User: A leucine on a target loop, touched by several binder side chains, marks this site. The target is a cupin type-2 domain-containing protein from Mycolicibacterium moriokaense: MLDTIEAGGQRVVVIQGVRKAGTRAPIHVHEYGGVTCVLSGTMTPYVEGQQPTPYPAGTCYYMAPNTLMAAVNLGPEDVRLTDTFTLPADAPTITVVEPGWADPNPDDGE

The starting minibinder is: DPDVDEYALLVRLKDGVELIQRVRARRRDRRVVARVPGDVRSAEFINLRTGRKFEAAVGAPVDDDDVVVSADVQ

This is the structural model for those sequences.
Amino acid sequence: MLDTIEAGGQRVVVIQGVRKAGTRAPIHVHEYGGVTCVLSGTMTPYVEGQQPTPYPAGTCYYMAPNTLMAAVNLGPEDVRLTDTFTLPADAPTITVVEPGWADPNPDDGE
Amino acid sequence: DPDVDEYALLVRLKDGVELIQRVRARRRDRRVVARVPGDVRSAEFINLRTGRKFEAAVGAPVDDDDVVVSADVQ
Repeated sequence: MLDTIEAGGQRVVVIQGVRKAGTRAPIHVHEYGGVTCVLSGTMTPYVEGQQPTPYPAGTCYYMAPNTLMAAVNLGPEDVRLTDTFTLPADAPTITVVEPGWADPNPDDGE
Repeated sequence: DPDVDEYALLVRLKDGVELIQRVRARRRDRRVVARVPGDVRSAEFINLRTGRKFEAAVGAPVDDDDVVVSADVQ
């Protein structure tokens, strides 16, 4: 994991995470966007206005700013991934909008 | 815009597919309505300002096999 402030005041965050087989993230946004790269397994992000698209190992996808999304692991194996964010120093990497989640799992991808 | 609310709409289709839509409505509106594709098993609206969740009523199919979903949001 990397979490640092660049000379210009931008925060750079790189998270390595795991999305357990059969689980979905809560619906959330990334205010400043980001990128997810899949290291193993296949991740299927649900993105507002789009049909679900699977991303197997070795692929990456862009998480557009302020876009409703939730990653889901529809496969039989855990997904290993990295998330990369570049954002203002005080900004959160994720804002969860779906109620009823006791642990939103921000380190588990997306 | 202080007169508009946005909602996340989570749709679960009968074939297991899940879809997310963003829906706008005037803040004073009592109901939020959306047209969604496919054969809907369930849907819910989540007000993005307040975090309140509203289970949607699933209407009969309309033209092109779309379905109208709606909820009372007051």

How should I read the results?

Expert: Every structure and binding effect here is computed, not measured. Each step mutates the template, meaning the best design so far.

User: The first step pairs V17T with L48M. Binder Val17 touches target Pro52, and binder Leu48 touches target Leu68 and Val97. Is predicted binding better, worse or the same?

Expert: About the same, so the template stays. Thr17 makes no steady contact. Met48 keeps Leu68 but loses Val97, which binder Ile46 picks up, perhaps compensating.

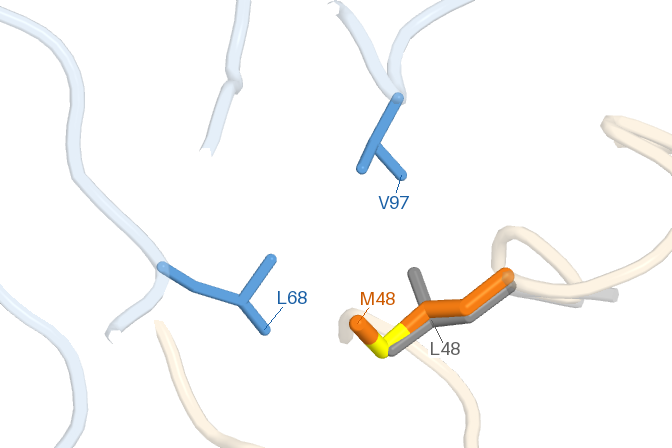
L48M beside target Leu68 and Val97, with the old side chain gray, the new one orange and target residues blue. In every panel, a dashed line is a polar contact in that particular model; the description keeps to bonds found in a majority of the models.

User: Binder Ile20 nestles among target Ile27, Tyr46, Glu48, Leu68 and Met69, with a backbone hydrogen bond to Gly49. Binder Arg22 lies against target Leu68, salt-bridges Glu48 and hydrogen-bonds to Asn66's backbone. What's the likely effect of I20E with R22Y?

Expert: Likely a large loss in binding, with no reliable pose. Putting an acid in a greasy pocket and removing a salt bridge could each be responsible.

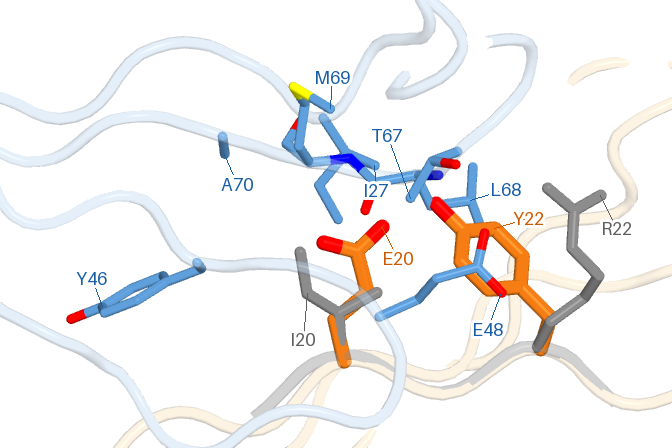
I20E and R22Y overlaid on the template's pose, near target Ile27, Tyr46, Glu48 and Leu68.

User: I20T changes that pocket residue, while L48M again replaces the leucine touching target Leu68 and Val97. Is affinity enhanced?

Expert: No, it is predicted to be greatly diminished, and the binder's placement is uncertain. Since Met48 was tolerated earlier, suspicion falls on threonine, which is smaller and more polar than isoleucine.

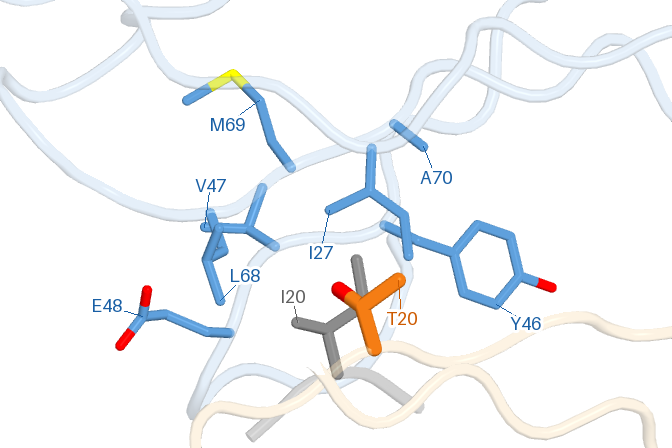
I20T among target Ile27, Tyr46, Leu68 and Met69.

User: In what direction would L48F alone, at that same contact with target Leu68 and Val97, move binding?

Expert: Sharply downward in the prediction, with no convincing complex. A rigid ring may not fit where leucine or flexible methionine can.

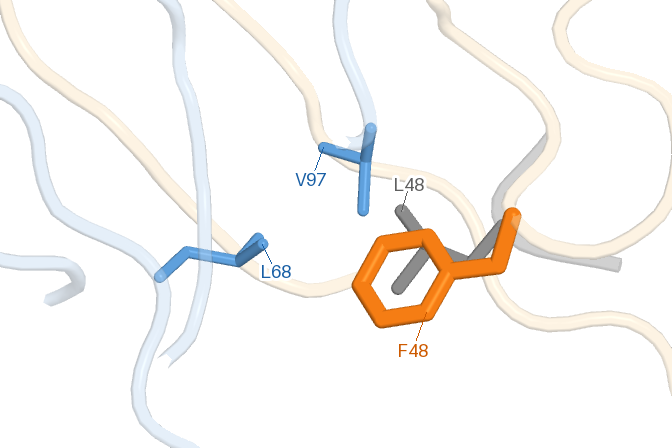
L48F beside target Leu68 and Val97.

User: I20N and L48S replace the pocket isoleucine and that leucine together. Does the binder attach better?

Expert: No, it is expected to attach far less well, and no pose is dependable. Both mutations trade hydrophobic packing for polar groups, though their effects can't be separated.

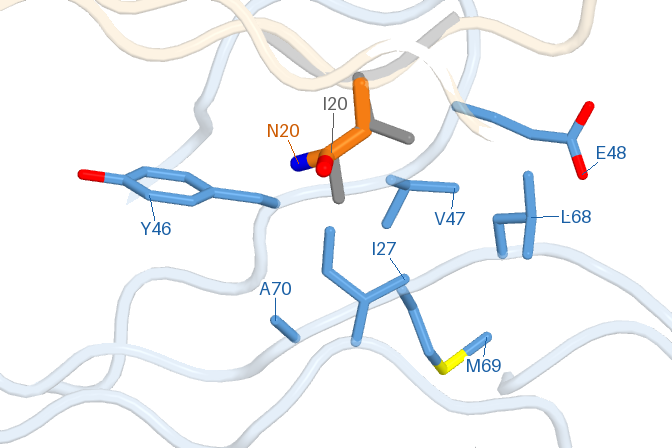
I20N overlaid on the template's pose, among target Ile27, Tyr46, Leu68 and Met69.

User: Binder Gly51 grazes target Pro99, and binder Phe54 has no steady contact. Is the effect of G51N with F54Y positive, negative or null?

Expert: Positive for predicted affinity, and both mutations enter the template. Asn51 hydrogen-bonds to the backbone of target Val97, while Tyr54 makes no lasting contact. The new bond is a plausible cause, but neither mutation is tested alone.

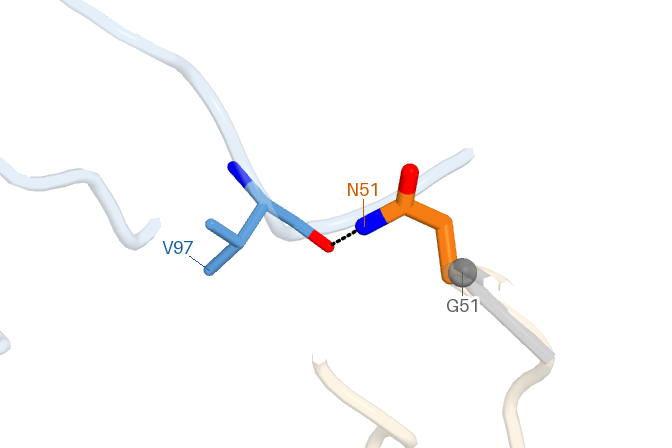
G51N beside target Val97.

User: R22I replaces the arginine paired with target Glu48, and E44L removes a binder acid near target Glu98. Better, worse or the same?

Expert: Far worse, by prediction, without a trustworthy pose. Any relief of repulsion from Glu98 may be outweighed by losing arginine's salt bridge and hydrogen bond.

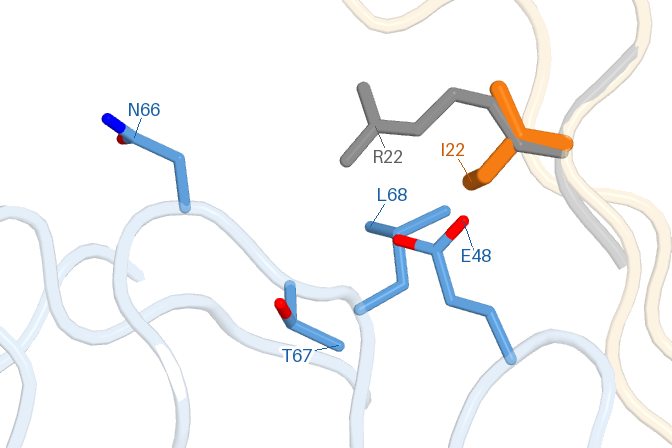
R22I overlaid on the template's pose, near target Glu48, Asn66 and Leu68.

User: Binder Ile46 rests on target Glu98 and Pro99. What's the likely effect of I46F?

Expert: Likely a loss in binding. Phe46 keeps those contacts and reaches target Ile27, but binder Lys53 leaves Pro99 and binder Glu44 moves away from Glu98. The ring may be nudging this edge of the interface apart.

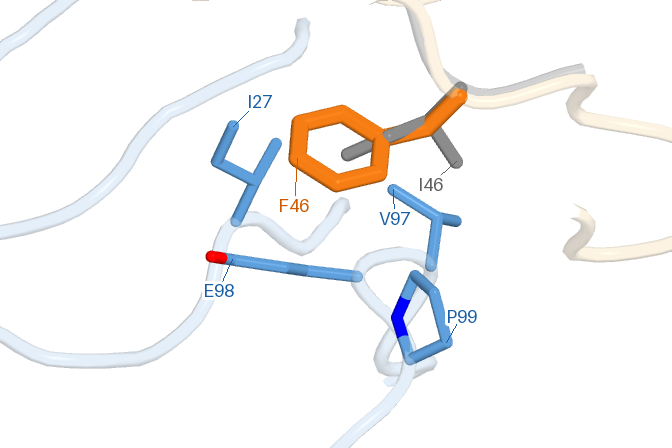
I46F near target Ile27, Val97, Glu98 and Pro99.

User: Does R22W, changing only the arginine that meets target Glu48, Asn66 and Leu68, enhance affinity?

Expert: No, computed affinity is much diminished, and docking is uncertain. Tryptophan's bulk apparently cannot substitute for arginine's charge and hydrogen-bonding geometry.

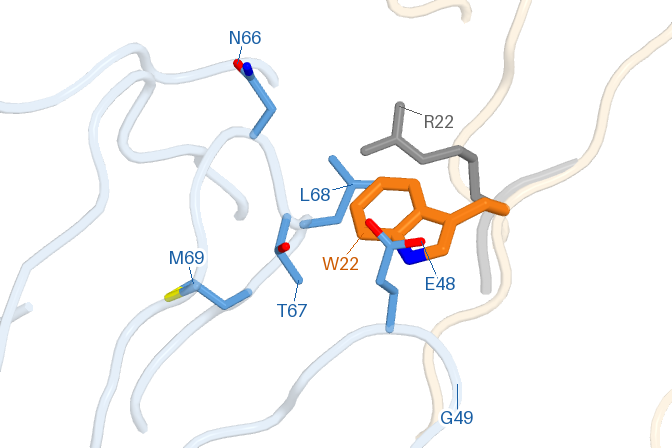
R22W overlaid on the template's pose, near target Glu48, Asn66 and Leu68.

User: In the template, binder Glu18 leans on target Tyr46 and hydrogen-bonds to it. Which way would E18K move binding?

Expert: Steeply downward, as modelled, leaving no credible pose. Lysine cannot accept a hydrogen bond from the tyrosine, and nearby target Arg24 may repel it.

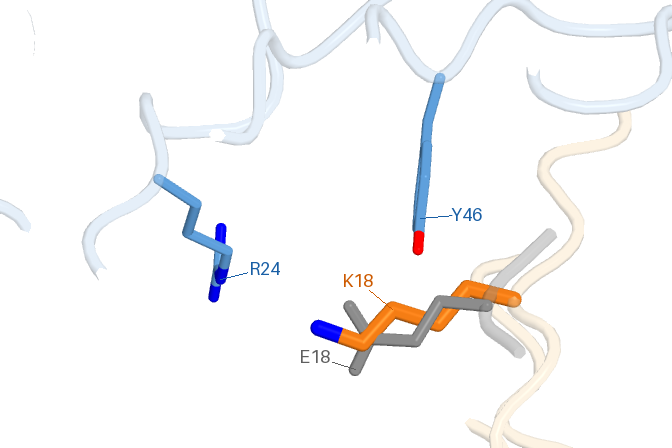
E18K near target Arg24 and Tyr46.

User: E18L replaces that partner of target Tyr46, and L48K replaces the leucine on target Leu68 and Val97. Does the binder attach better?

Expert: No, predicted attachment is far weaker, with the arrangement unresolved. Losing the hydrogen bond or placing charge on a hydrophobic patch could explain it.

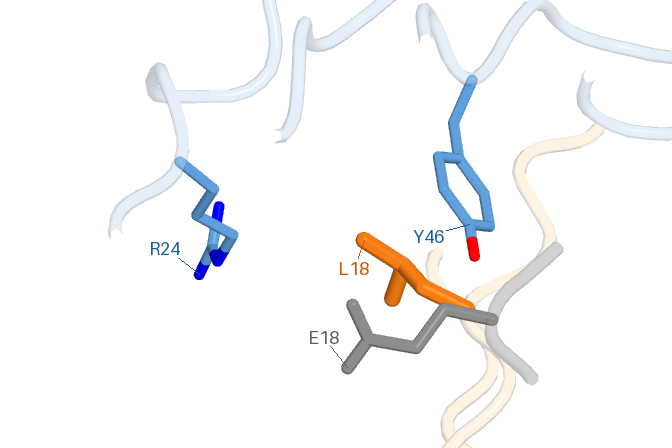
E18L near target Arg24 and Tyr46.

User: Binder Leu10 sits against target Ile27. Is the effect of L10K positive, negative or null?

Expert: Strongly negative in the prediction, which finds no secure pose. Lysine probably suits neither the greasy Ile27 nor the positive target Arg24 nearby.

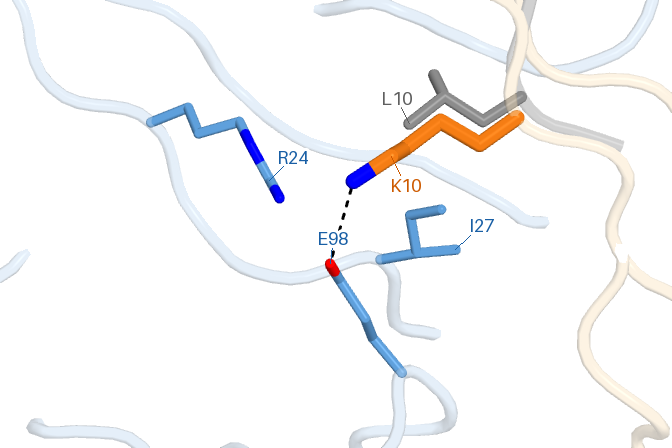
L10K near target Arg24, Ile27 and Glu98.

User: And L10F, at the same contact with target Ile27: better, worse or the same?

Expert: Better in predicted binding, so it joins the template. Phe10 keeps Ile27 and adds target Arg24 and Tyr46. Its broad ring seems to cover surface that leucine cannot reach.

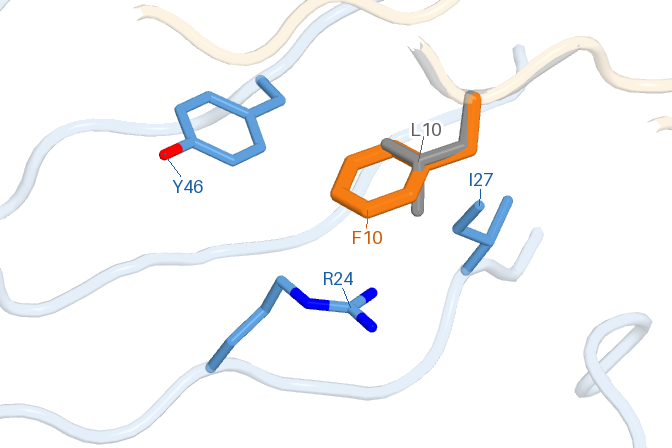
L10F against target Arg24, Ile27 and Tyr46.

User: With binder Phe10 now touching target Arg24, Ile27 and Tyr46, what's the likely effect of F10M?

Expert: Likely a loss in binding. Met10 retains Arg24 and Ile27 but misses Tyr46, suggesting that the aromatic contact matters.

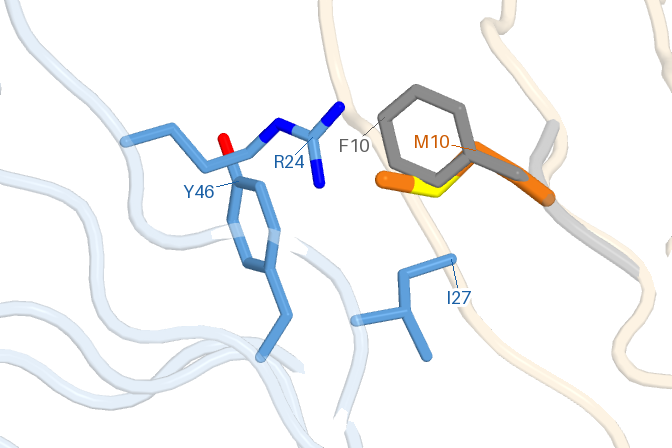
F10M near target Arg24, Ile27 and Tyr46.

User: Binder Tyr7 just brushes target Leu68, while binder Arg22 still engages target Glu48, Asn66 and Leu68. Does Y7F with R22K enhance affinity?

Expert: No, expected affinity is greatly diminished, and no pose is reliable. Lysine keeps the charge but may not bridge Glu48 and Asn66 as arginine's forked tip does. Y7F could also contribute.

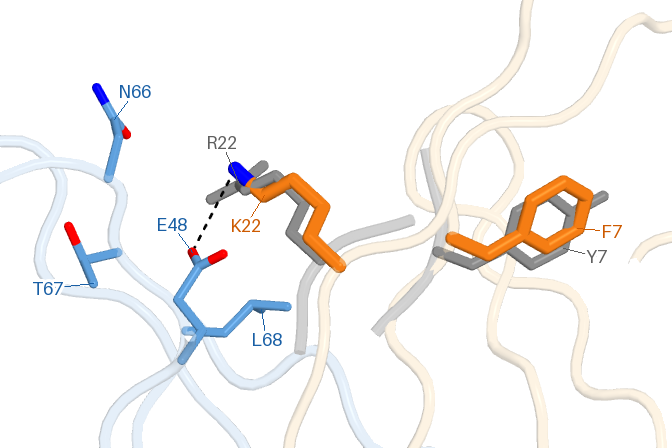
R22K and Y7F, with target Glu48, Asn66, Thr67 and Leu68.

User: E18L and R22Y replace the binder's hydrogen-bonding partners for target Tyr46 and Asn66. Which way does binding move?

Expert: Far downward, as computed, with no clear placement. Those bonds and the salt bridge to target Glu48 are presumably lost together, so neither mutation can be singled out.

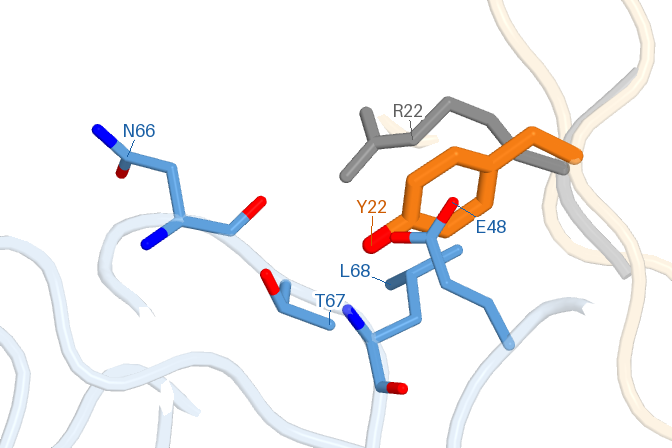
R22Y overlaid on the template's pose, near target Glu48, Asn66 and Leu68.

User: Which design comes out best?

Expert: The one carrying L10F, G51N and F54Y. It has a confidently modelled interface and is predicted to bind far better than the start: DPDVDEYALFVRLKDGVELIQRVRARRRDRRVVARVPGDVRSAEFINLRTNRKYEAAVGAPVDDDDVVVSADVQ

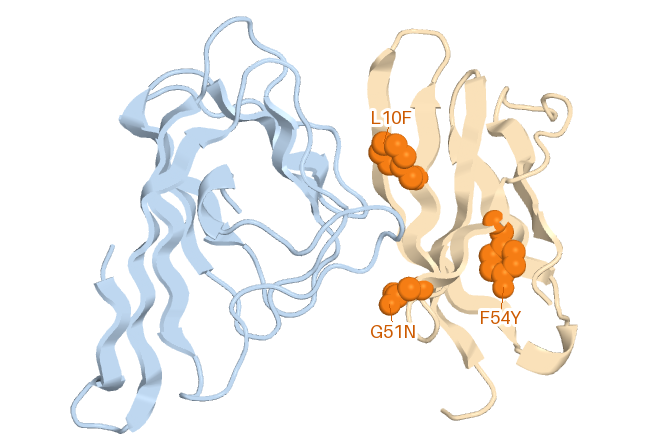
The final complex, with the target pale blue, the binder pale orange and the mutated side chains as orange spheres.

User: What does this target want from a binder?

Expert: The predictions favor a hydrophobic center with precise polar contacts around it. On the binder, that means Ile20 in the pocket by target Ile27, Tyr46, Leu68 and Met69, and aromatic Phe10 across target Arg24, Ile27 and Tyr46. Medium-sized aliphatic side chains suit binder position 46, against target Glu98 and Pro99, and binder position 48, against target Leu68 and Val97.

Among polar contacts, they favor binder Arg22 for target Glu48 and Asn66, and binder Glu18 for target Tyr46. Binder Asn51, which arrived with Tyr54, offers a bond to target Val97's backbone.

They disfavor lysine at binder positions 10 and 18 and phenylalanine at 46 and 48. Every variant that makes binder position 20 polar or replaces Arg22 also fares much worse, although most of those carry a second mutation.